Scientist: The target is an SCP2 domain-containing protein from Thermocrinis: MLKATSEDIKIELRALAHKLEEGHREKLTKISPPILVAIELPHSFEKVLFLVGEGKIKEVHQEDISDSKIYLGYREFKRLLEKPQRILQYIASGRVRIKGDLRRVLSSLEVLSE

The starting nanobody, numbered sequentially, is: QVKLEESGGGSVQAGGSLRLSCAASGHIYKIFIMGWFRQVPGKEREGVARIITELGFPWYADSVRDRFTISQDNAKNTVYLQMNSLKLEDTAIYYCTLEVQLTPNPADWTEVWGQGTQVTVSS

A model of the two together, with the target as the first chain:
């Protein structure tokens, strides 16, 4: 049983971002202004940040570039990819944190699930 | 400048009921989430019940599901927690929590915690 390293997880997340961008490019143009998705890595204090919208999913290194932000752990991110309907219970329980415009964040996520 | 006014705690026998209330006031633009965490001394805080106020969407911890009900009065920025069928293990300090936008600027976002309300359940 191999444990994923922080670098293995970062590589996975970048590959997923690229795949999601390709599969949802037209829909991503509908998300404006972009939202920030911050994914917290297990077994470290690092985060990987993605700016989502305006046709792109772009890795960034600053959190203050968007007024609407989603914070979640890597585990929660993977679970939400499998069962996206859990998003509201994760937000309400504090497992996913939203800063900024909740409805715009939720509508942006709904666009991507179409 | 946000104040949380908490009420409704106290002592009750097992099987009894209590109703907590929490009202937010002050300079508030928009409230997003309100509800309660609780803490037994010596243990970590745990979520109890919260509501996404804009959507009316409640969440409950498994340990209180079917016994506790959260509700809201958005005109008064107030939430209520009806606690039924109380058990000894529900004894804790209950903290009202609030996720709030203070101004029309969405970057002015903060989390506010109340001072806490003791709930004691005895046999």
């Amino acid at each position: 049983m191999l444990k994923a390293t922080s670098e293995d997880i970062k590589i996975e997340l970048r590959a997923l971002a690229h795949k999601l961008e390709e599969g949802h490019r037209e829909k991503l143009t509908k998300i404006s202004p972009p939202i920030l998705v911050a994914i917290e890595l297990p077994h470290s204090f690092e985060k990987v940040l993605f700016l989502v919208g305006e046709g792109k999913i772009k890795e960034v290194h600053q959190e203050d570039i968007s007024d609407s932000k989603i914070y979640l752990g890597y585990r929660e991110f993977k679970r939400l990819l499998e069962k996206p309907q859990r998003i509201l219970q994760y937000i309400a329980s504090g497992r996913v944190r939203i800063k900024g415009d909740l409805r715009r964040v939720l509508s942006s996520l709904e666009v991507l699930s179409e | 400048q946000v104040k949380l006014e908490e009420s409704g705690g106290g002592s009750v026998q097992a099987g009894g009921s209590l109703r907590l209330s929490c009202a937010a006031s002050g300079h508030i633009y928009k409230i997003f989430i309100m509800g309660w965490f609780r803490q037994v001394p010596g243990k970590e805080r745990e979520g109890v019940a919260r509501i996404i106020t804009e959507l009316g969407f409640p969440w409950y911890a498994d340990s209180v599901r079917d016994r506790f009900t959260i509700s809201q009065d958005n005109a008064k920025n107030t939430v209520y927690l009806q606690m039924n069928s109380l058990k000894l293990e529900d004894t804790a300090i209950y903290y009202c929590t609030l996720e709030v936008q203070l101004t029309p600027n969405p970057a002015d976002w903060t989390e506010v915690w109340g001072q806490g309300t003791q709930v004691t359940v005895s046999s």

Colleague: All structures and binding outcomes here come from computation, not measurement.

Scientist: If the binder carried F57→S, would its predicted binding get stronger?

Colleague: No, it would weaken sharply. F57 in CDR2 rests against the target's helical L88 and Q89. With serine, no reliable complex emerges, suggesting this patch needs the ring's broad surface.

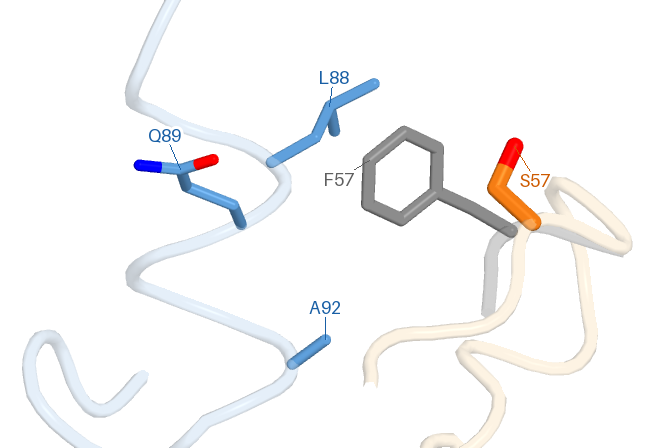
F57→S overlaid on the earlier pose near target L88, Q89 and A92, with the old side chain gray, the new orange and the target blue. Throughout, dashed lines are the polar contacts of just the one model drawn; only those that persist from model to model count as bonds in the text.

Scientist: What happens to binding if we go with I33→P?

Colleague: Predicted binding gets much weaker, with no dependable pose. I33 in CDR1 packs against target I91. Proline may lose that hydrophobic contact or distort the backbone.

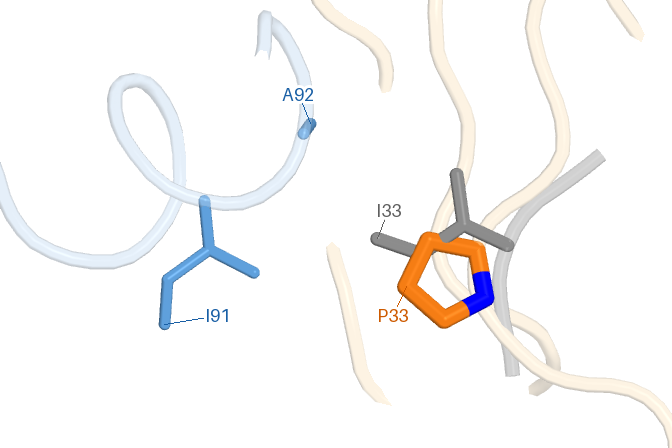
I33→P overlaid on the earlier pose near target I91 and A92.

Scientist: With L55→F and Q101→R, does the binder become less sticky?

Colleague: Yes, far less sticky in the prediction, and its placement is uncertain. L55 in CDR2 only grazes target L88, R103 and L106, while Q101 in CDR3 makes no consistent contact. These contacts don't reveal which mutation is responsible.

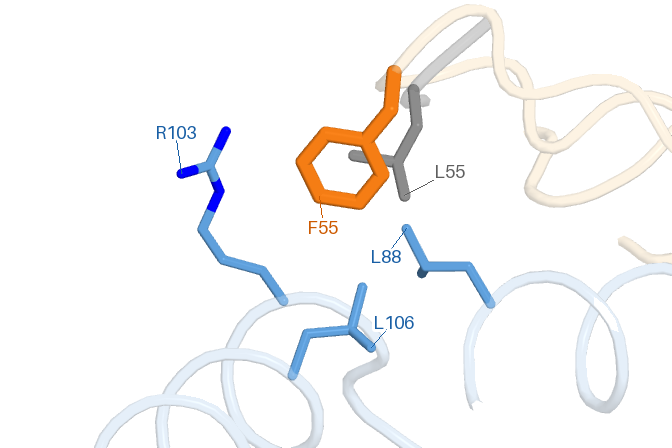
L55→F beside target L88, R103 and L106.

Scientist: Is the F32→Y variant predicted to bind more strongly?

Colleague: No, it appears comparable. F32 in CDR1 touches target L102. Tyrosine keeps that contact and also meets target G100, hydrogen bonding to its backbone. The cost of taking a hydroxyl out of water may cancel the gain, and F32 stays.

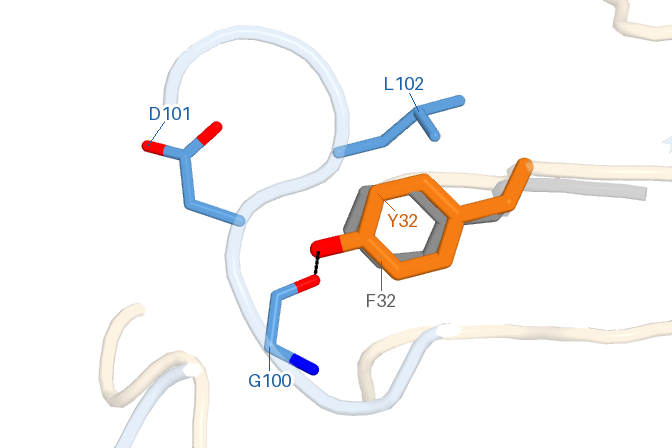
F32→Y beside target G100, D101 and L102.

Scientist: Would F32→L together with I52→V strengthen binding?

Colleague: No, it is predicted to weaken. Binder residue 32 leaves target L102 and just brushes G100. In CDR2, I52 covers target L88, I91 and A92, but valine reaches only A92. Binder R50 loses its hydrogen bond to A92, and binder P106 shifts from target D67 to G100. Thinner hydrophobic packing is a plausible cause.

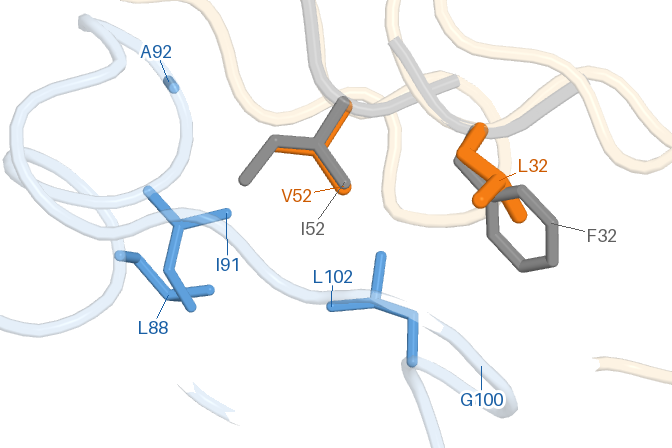
I52→V and F32→L among target L88, I91, A92, G100 and L102.

Scientist: What happens with E54→D and W59→H?

Colleague: Modelled binding drops steeply, leaving no trustworthy pose. In CDR2, E54 forms a salt bridge and a backbone hydrogen bond with target R103, and W59 lies against target A92 and S93. Both replacements are smaller, so either could fall short of its partner.

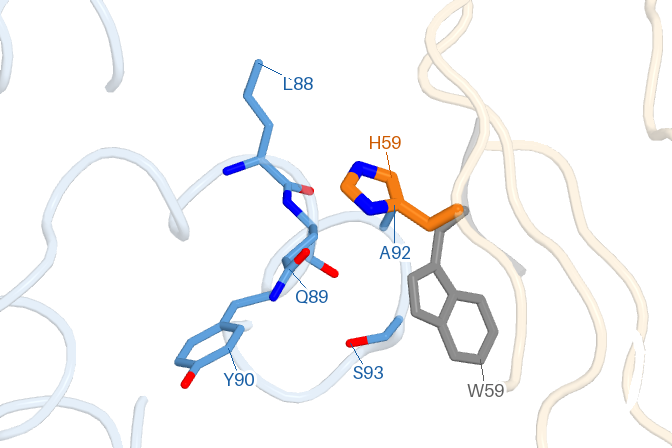
W59→H overlaid on the earlier pose near target Q89, A92 and S93.

Scientist: Do I33→V and F57→N make the binder less sticky?

Colleague: Yes, much less by prediction, with no clear docking position. Valine trims the side chain touching target I91, and asparagine replaces the ring on target L88 and Q89 with a small amide. The latter echoes the serine result, though either mutation could contribute.

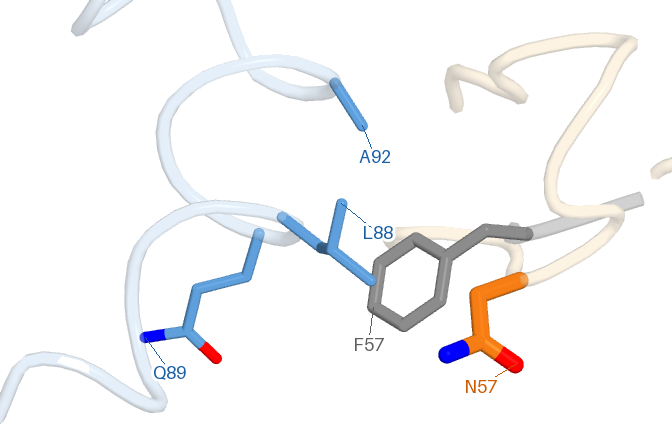
F57→N overlaid on the earlier pose near target L88, Q89 and A92.

Scientist: Is the design with I52→Y and W109→D predicted to bind more strongly?

Colleague: No, it appears far weaker and finds no settled pose. Tyrosine may crowd I52's spot against target L88, I91 and A92. W109 in CDR3 packs against K99 on a target strand, and aspartate gives up that broad surface despite complementing the lysine's charge.

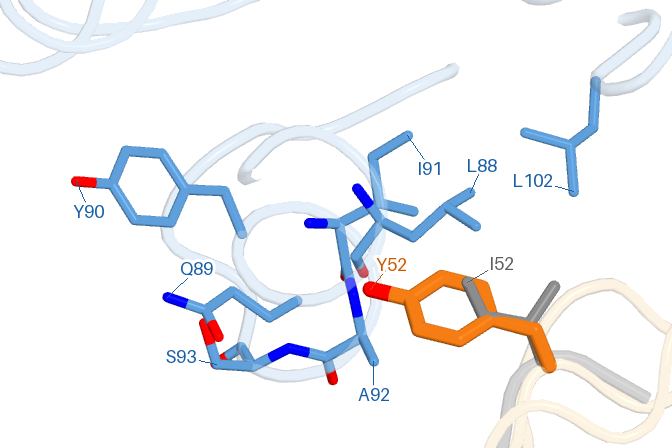
I52→Y overlaid on the earlier pose near target L88, I91 and A92.

Scientist: If the binder carried just W59→N, would binding get stronger?

Colleague: No, it would be much weaker, with no credible modelled complex. Target A92 and S93 have small side chains, so covering them probably takes something as broad as tryptophan.

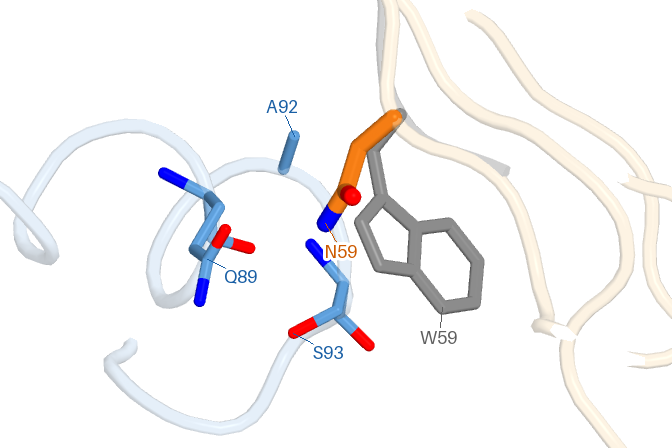
W59→N overlaid on the earlier pose near target Q89, A92 and S93.

Scientist: What if we go with R50→S and I52→V?

Colleague: Predicted binding falls heavily, and the pose becomes unreliable. R50 in CDR2 packs against target A92 and hydrogen bonds to its backbone, which serine is probably too short to reach. Valine removes bulk from the same patch, so the effects can't be separated.

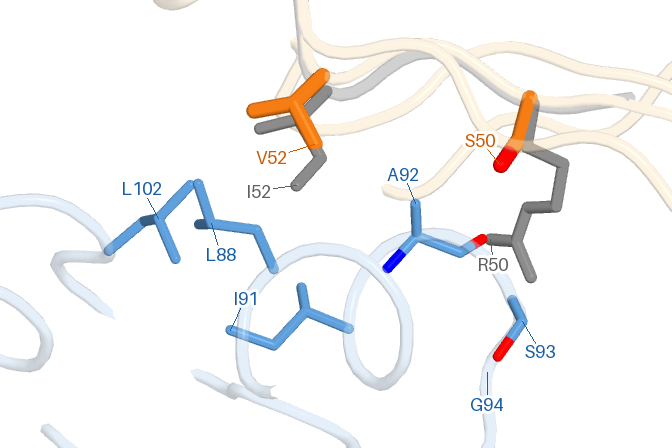
I52→V and R50→S overlaid on the earlier pose near target L88, I91 and A92.

Scientist: With E54→T, is the binder less sticky?

Colleague: Yes, it is predicted to be less sticky. The salt bridge and hydrogen bond to target R103 disappear, and threonine only skims target L102. Binder P106 and W109 gain contacts with target G100 and I98 respectively, but these apparently can't replace the charge pair.

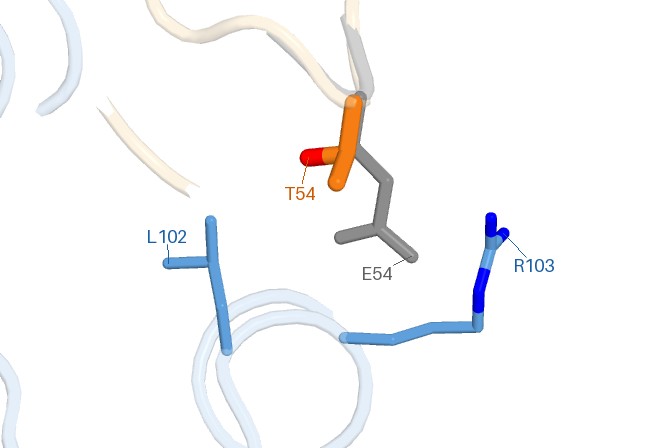
E54→T beside target L102 and R103.

Scientist: Is the variant with L55→T and W109→Y predicted to bind more strongly?

Colleague: No, it appears much weaker, with no well-defined pose. Threonine offers less hydrophobic surface near target L88 and L106, and tyrosine offers target K99 a smaller ring. Either could matter.

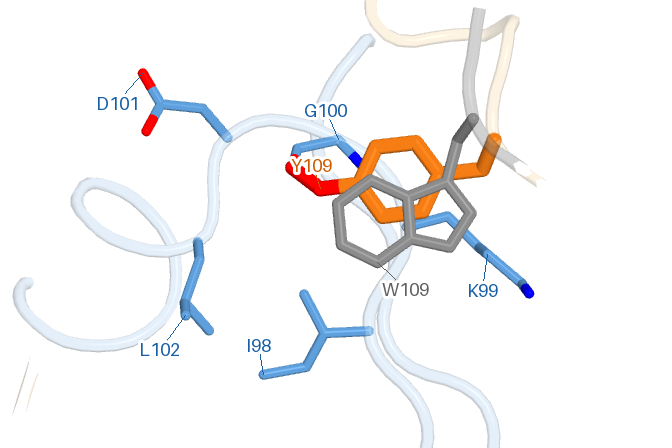
W109→Y beside target I98, K99 and G100.

Scientist: Would F57→M make binding stronger?

Colleague: No, the prediction is far weaker and the placement doubtful. Methionine is hydrophobic, yet fares poorly like serine and asparagine. Target L88 and Q89 seem to favor a flat, rigid ring.

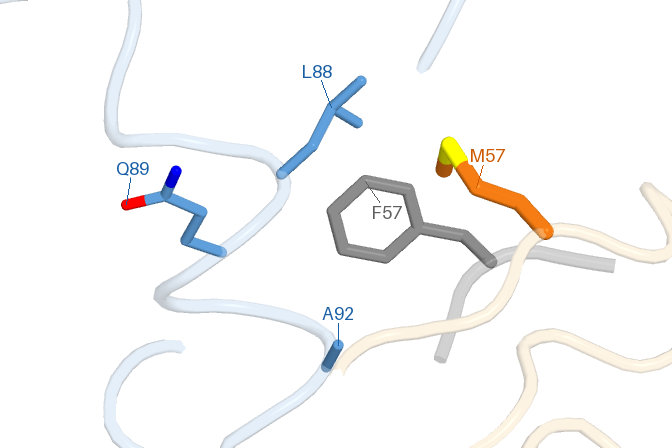
F57→M beside target L88, Q89 and A92.

Scientist: What happens to binding with R50→Y?

Colleague: It is expected to get much weaker, and no convincing pose remains. Tyrosine can donate a hydrogen bond, but its stiff ring may not reach target A92's backbone as flexible arginine does.

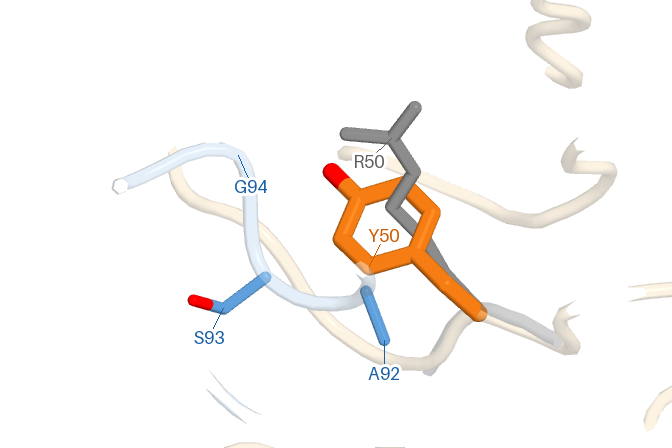
R50→Y overlaid on the earlier pose near target A92, S93 and G94.

Scientist: Do E54→Q and W109→R leave the binder less sticky?

Colleague: Yes, far less in the model, which can't place it reliably. Glutamine removes the charge paired with target R103, while arginine swaps the ring beside target K99 for a like charge. Both are plausible penalties.

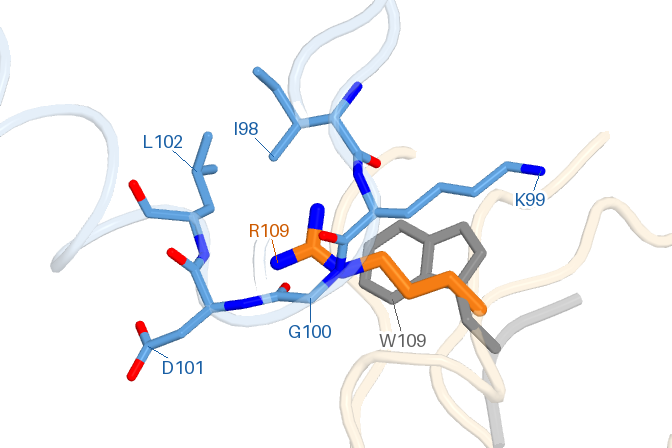
W109→R overlaid on the earlier pose near target I98, K99 and G100.

Scientist: Is R50→I predicted to bind more strongly?

Colleague: No, it appears far weaker, again without a dependable pose. Isoleucine's side chain can't hydrogen bond to target A92. Together with serine and tyrosine, this suggests a need for arginine's reach and polar tip.

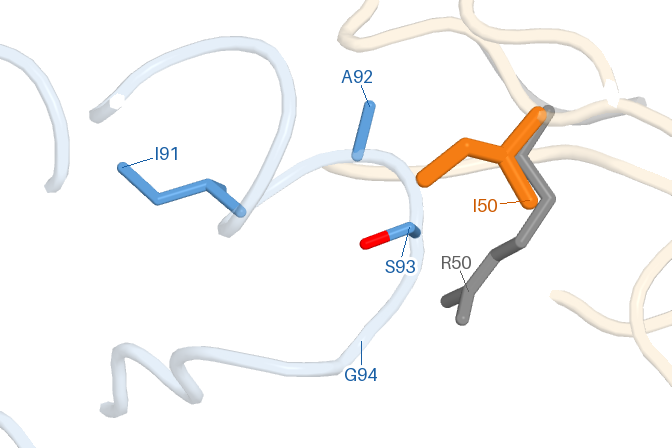
R50→I overlaid on the earlier pose near target A92, S93 and G94.

Scientist: If the binder carried F32→L and V100→A, would binding get stronger?

Colleague: Yes, it is predicted to get stronger, making this the best design so far. Leucine keeps the contact with target L102, which it lost when paired with I52→V. Binder residue 100 in CDR3 has no stable target contact before or after, but binder P106 now also meets target G100 and D101. The loop may settle differently, though neither mutation can be credited alone.

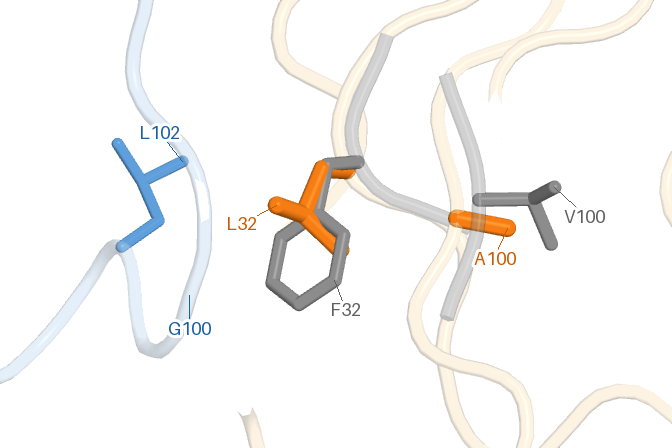
F32→L and V100→A with target G100 and L102.

Scientist: Keeping those two, what happens if we add L55→F?

Colleague: Predicted binding improves, so this is carried forward too. Leucine only grazes target L88 and L106, whereas phenylalanine packs against both, plus L102 and R103. Binder I52 also gains contact with L88. The ring seems to fill a mostly hydrophobic gap. That casts suspicion on Q101→R in the earlier pairing, although the background differs too.

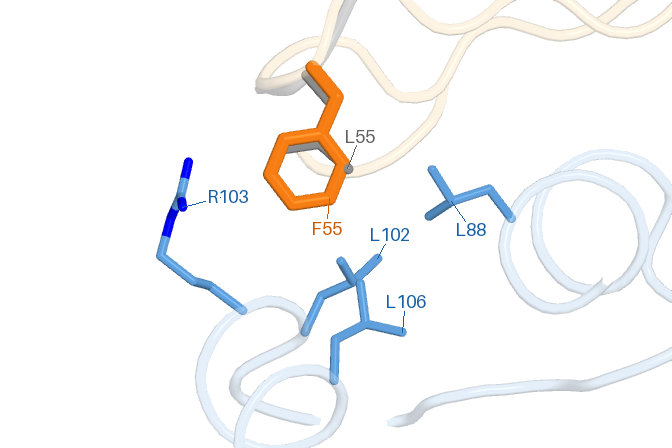
L55→F among target L88, L102, R103 and L106.

Scientist: Which design is best overall?

Colleague: The one with F32→L, L55→F and V100→A. It is predicted to bind better than the start, with moderate confidence in its interface: QVKLEESGGGSVQAGGSLRLSCAASGHIYKILIMGWFRQVPGKEREGVARIITEFGFPWYADSVRDRFTISQDNAKNTVYLQMNSLKLEDTAIYYCTLEAQLTPNPADWTEVWGQGTQVTVSS

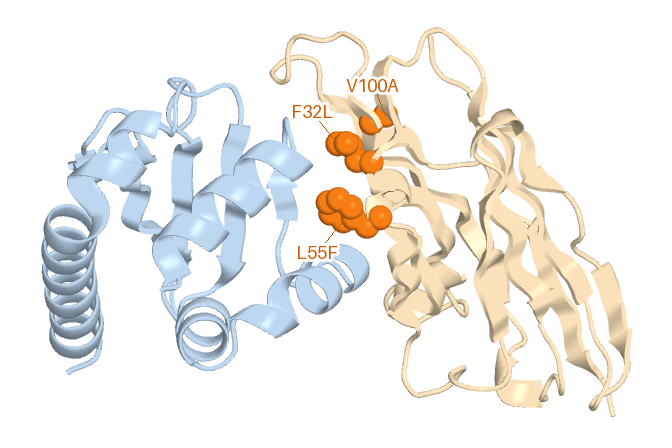
The final complex, with the target pale blue, the binder pale orange and the changed side chains as orange spheres.

Scientist: So what does this target want from a binder?

Colleague: The predictions favor hydrophobic cover for its helices, mostly from CDR2: F55 against target L88, L102, R103 and L106, I52 against L88, I91 and A92, and broad rings at binder positions 57 and 59 over Q89, A92 and S93. In CDR1, the nonpolar L32 and I33 both end up against target L102.

Two polar anchors are favored: binder R50 reaching target A92's backbone, and binder E54 pairing with target R103. In CDR3, P106 meets target D67, G100 and D101, while W109 lies against K99 and hydrogen bonds to I98's backbone.

The predictions argue against replacing R50, removing E54's charge, giving up the rings at 57 and 59, or putting proline at 33. Keeping I52 and W109 also looks prudent, though they change only in paired mutations. Extra bulk is favored where it fills a loose contact, as at binder position 55.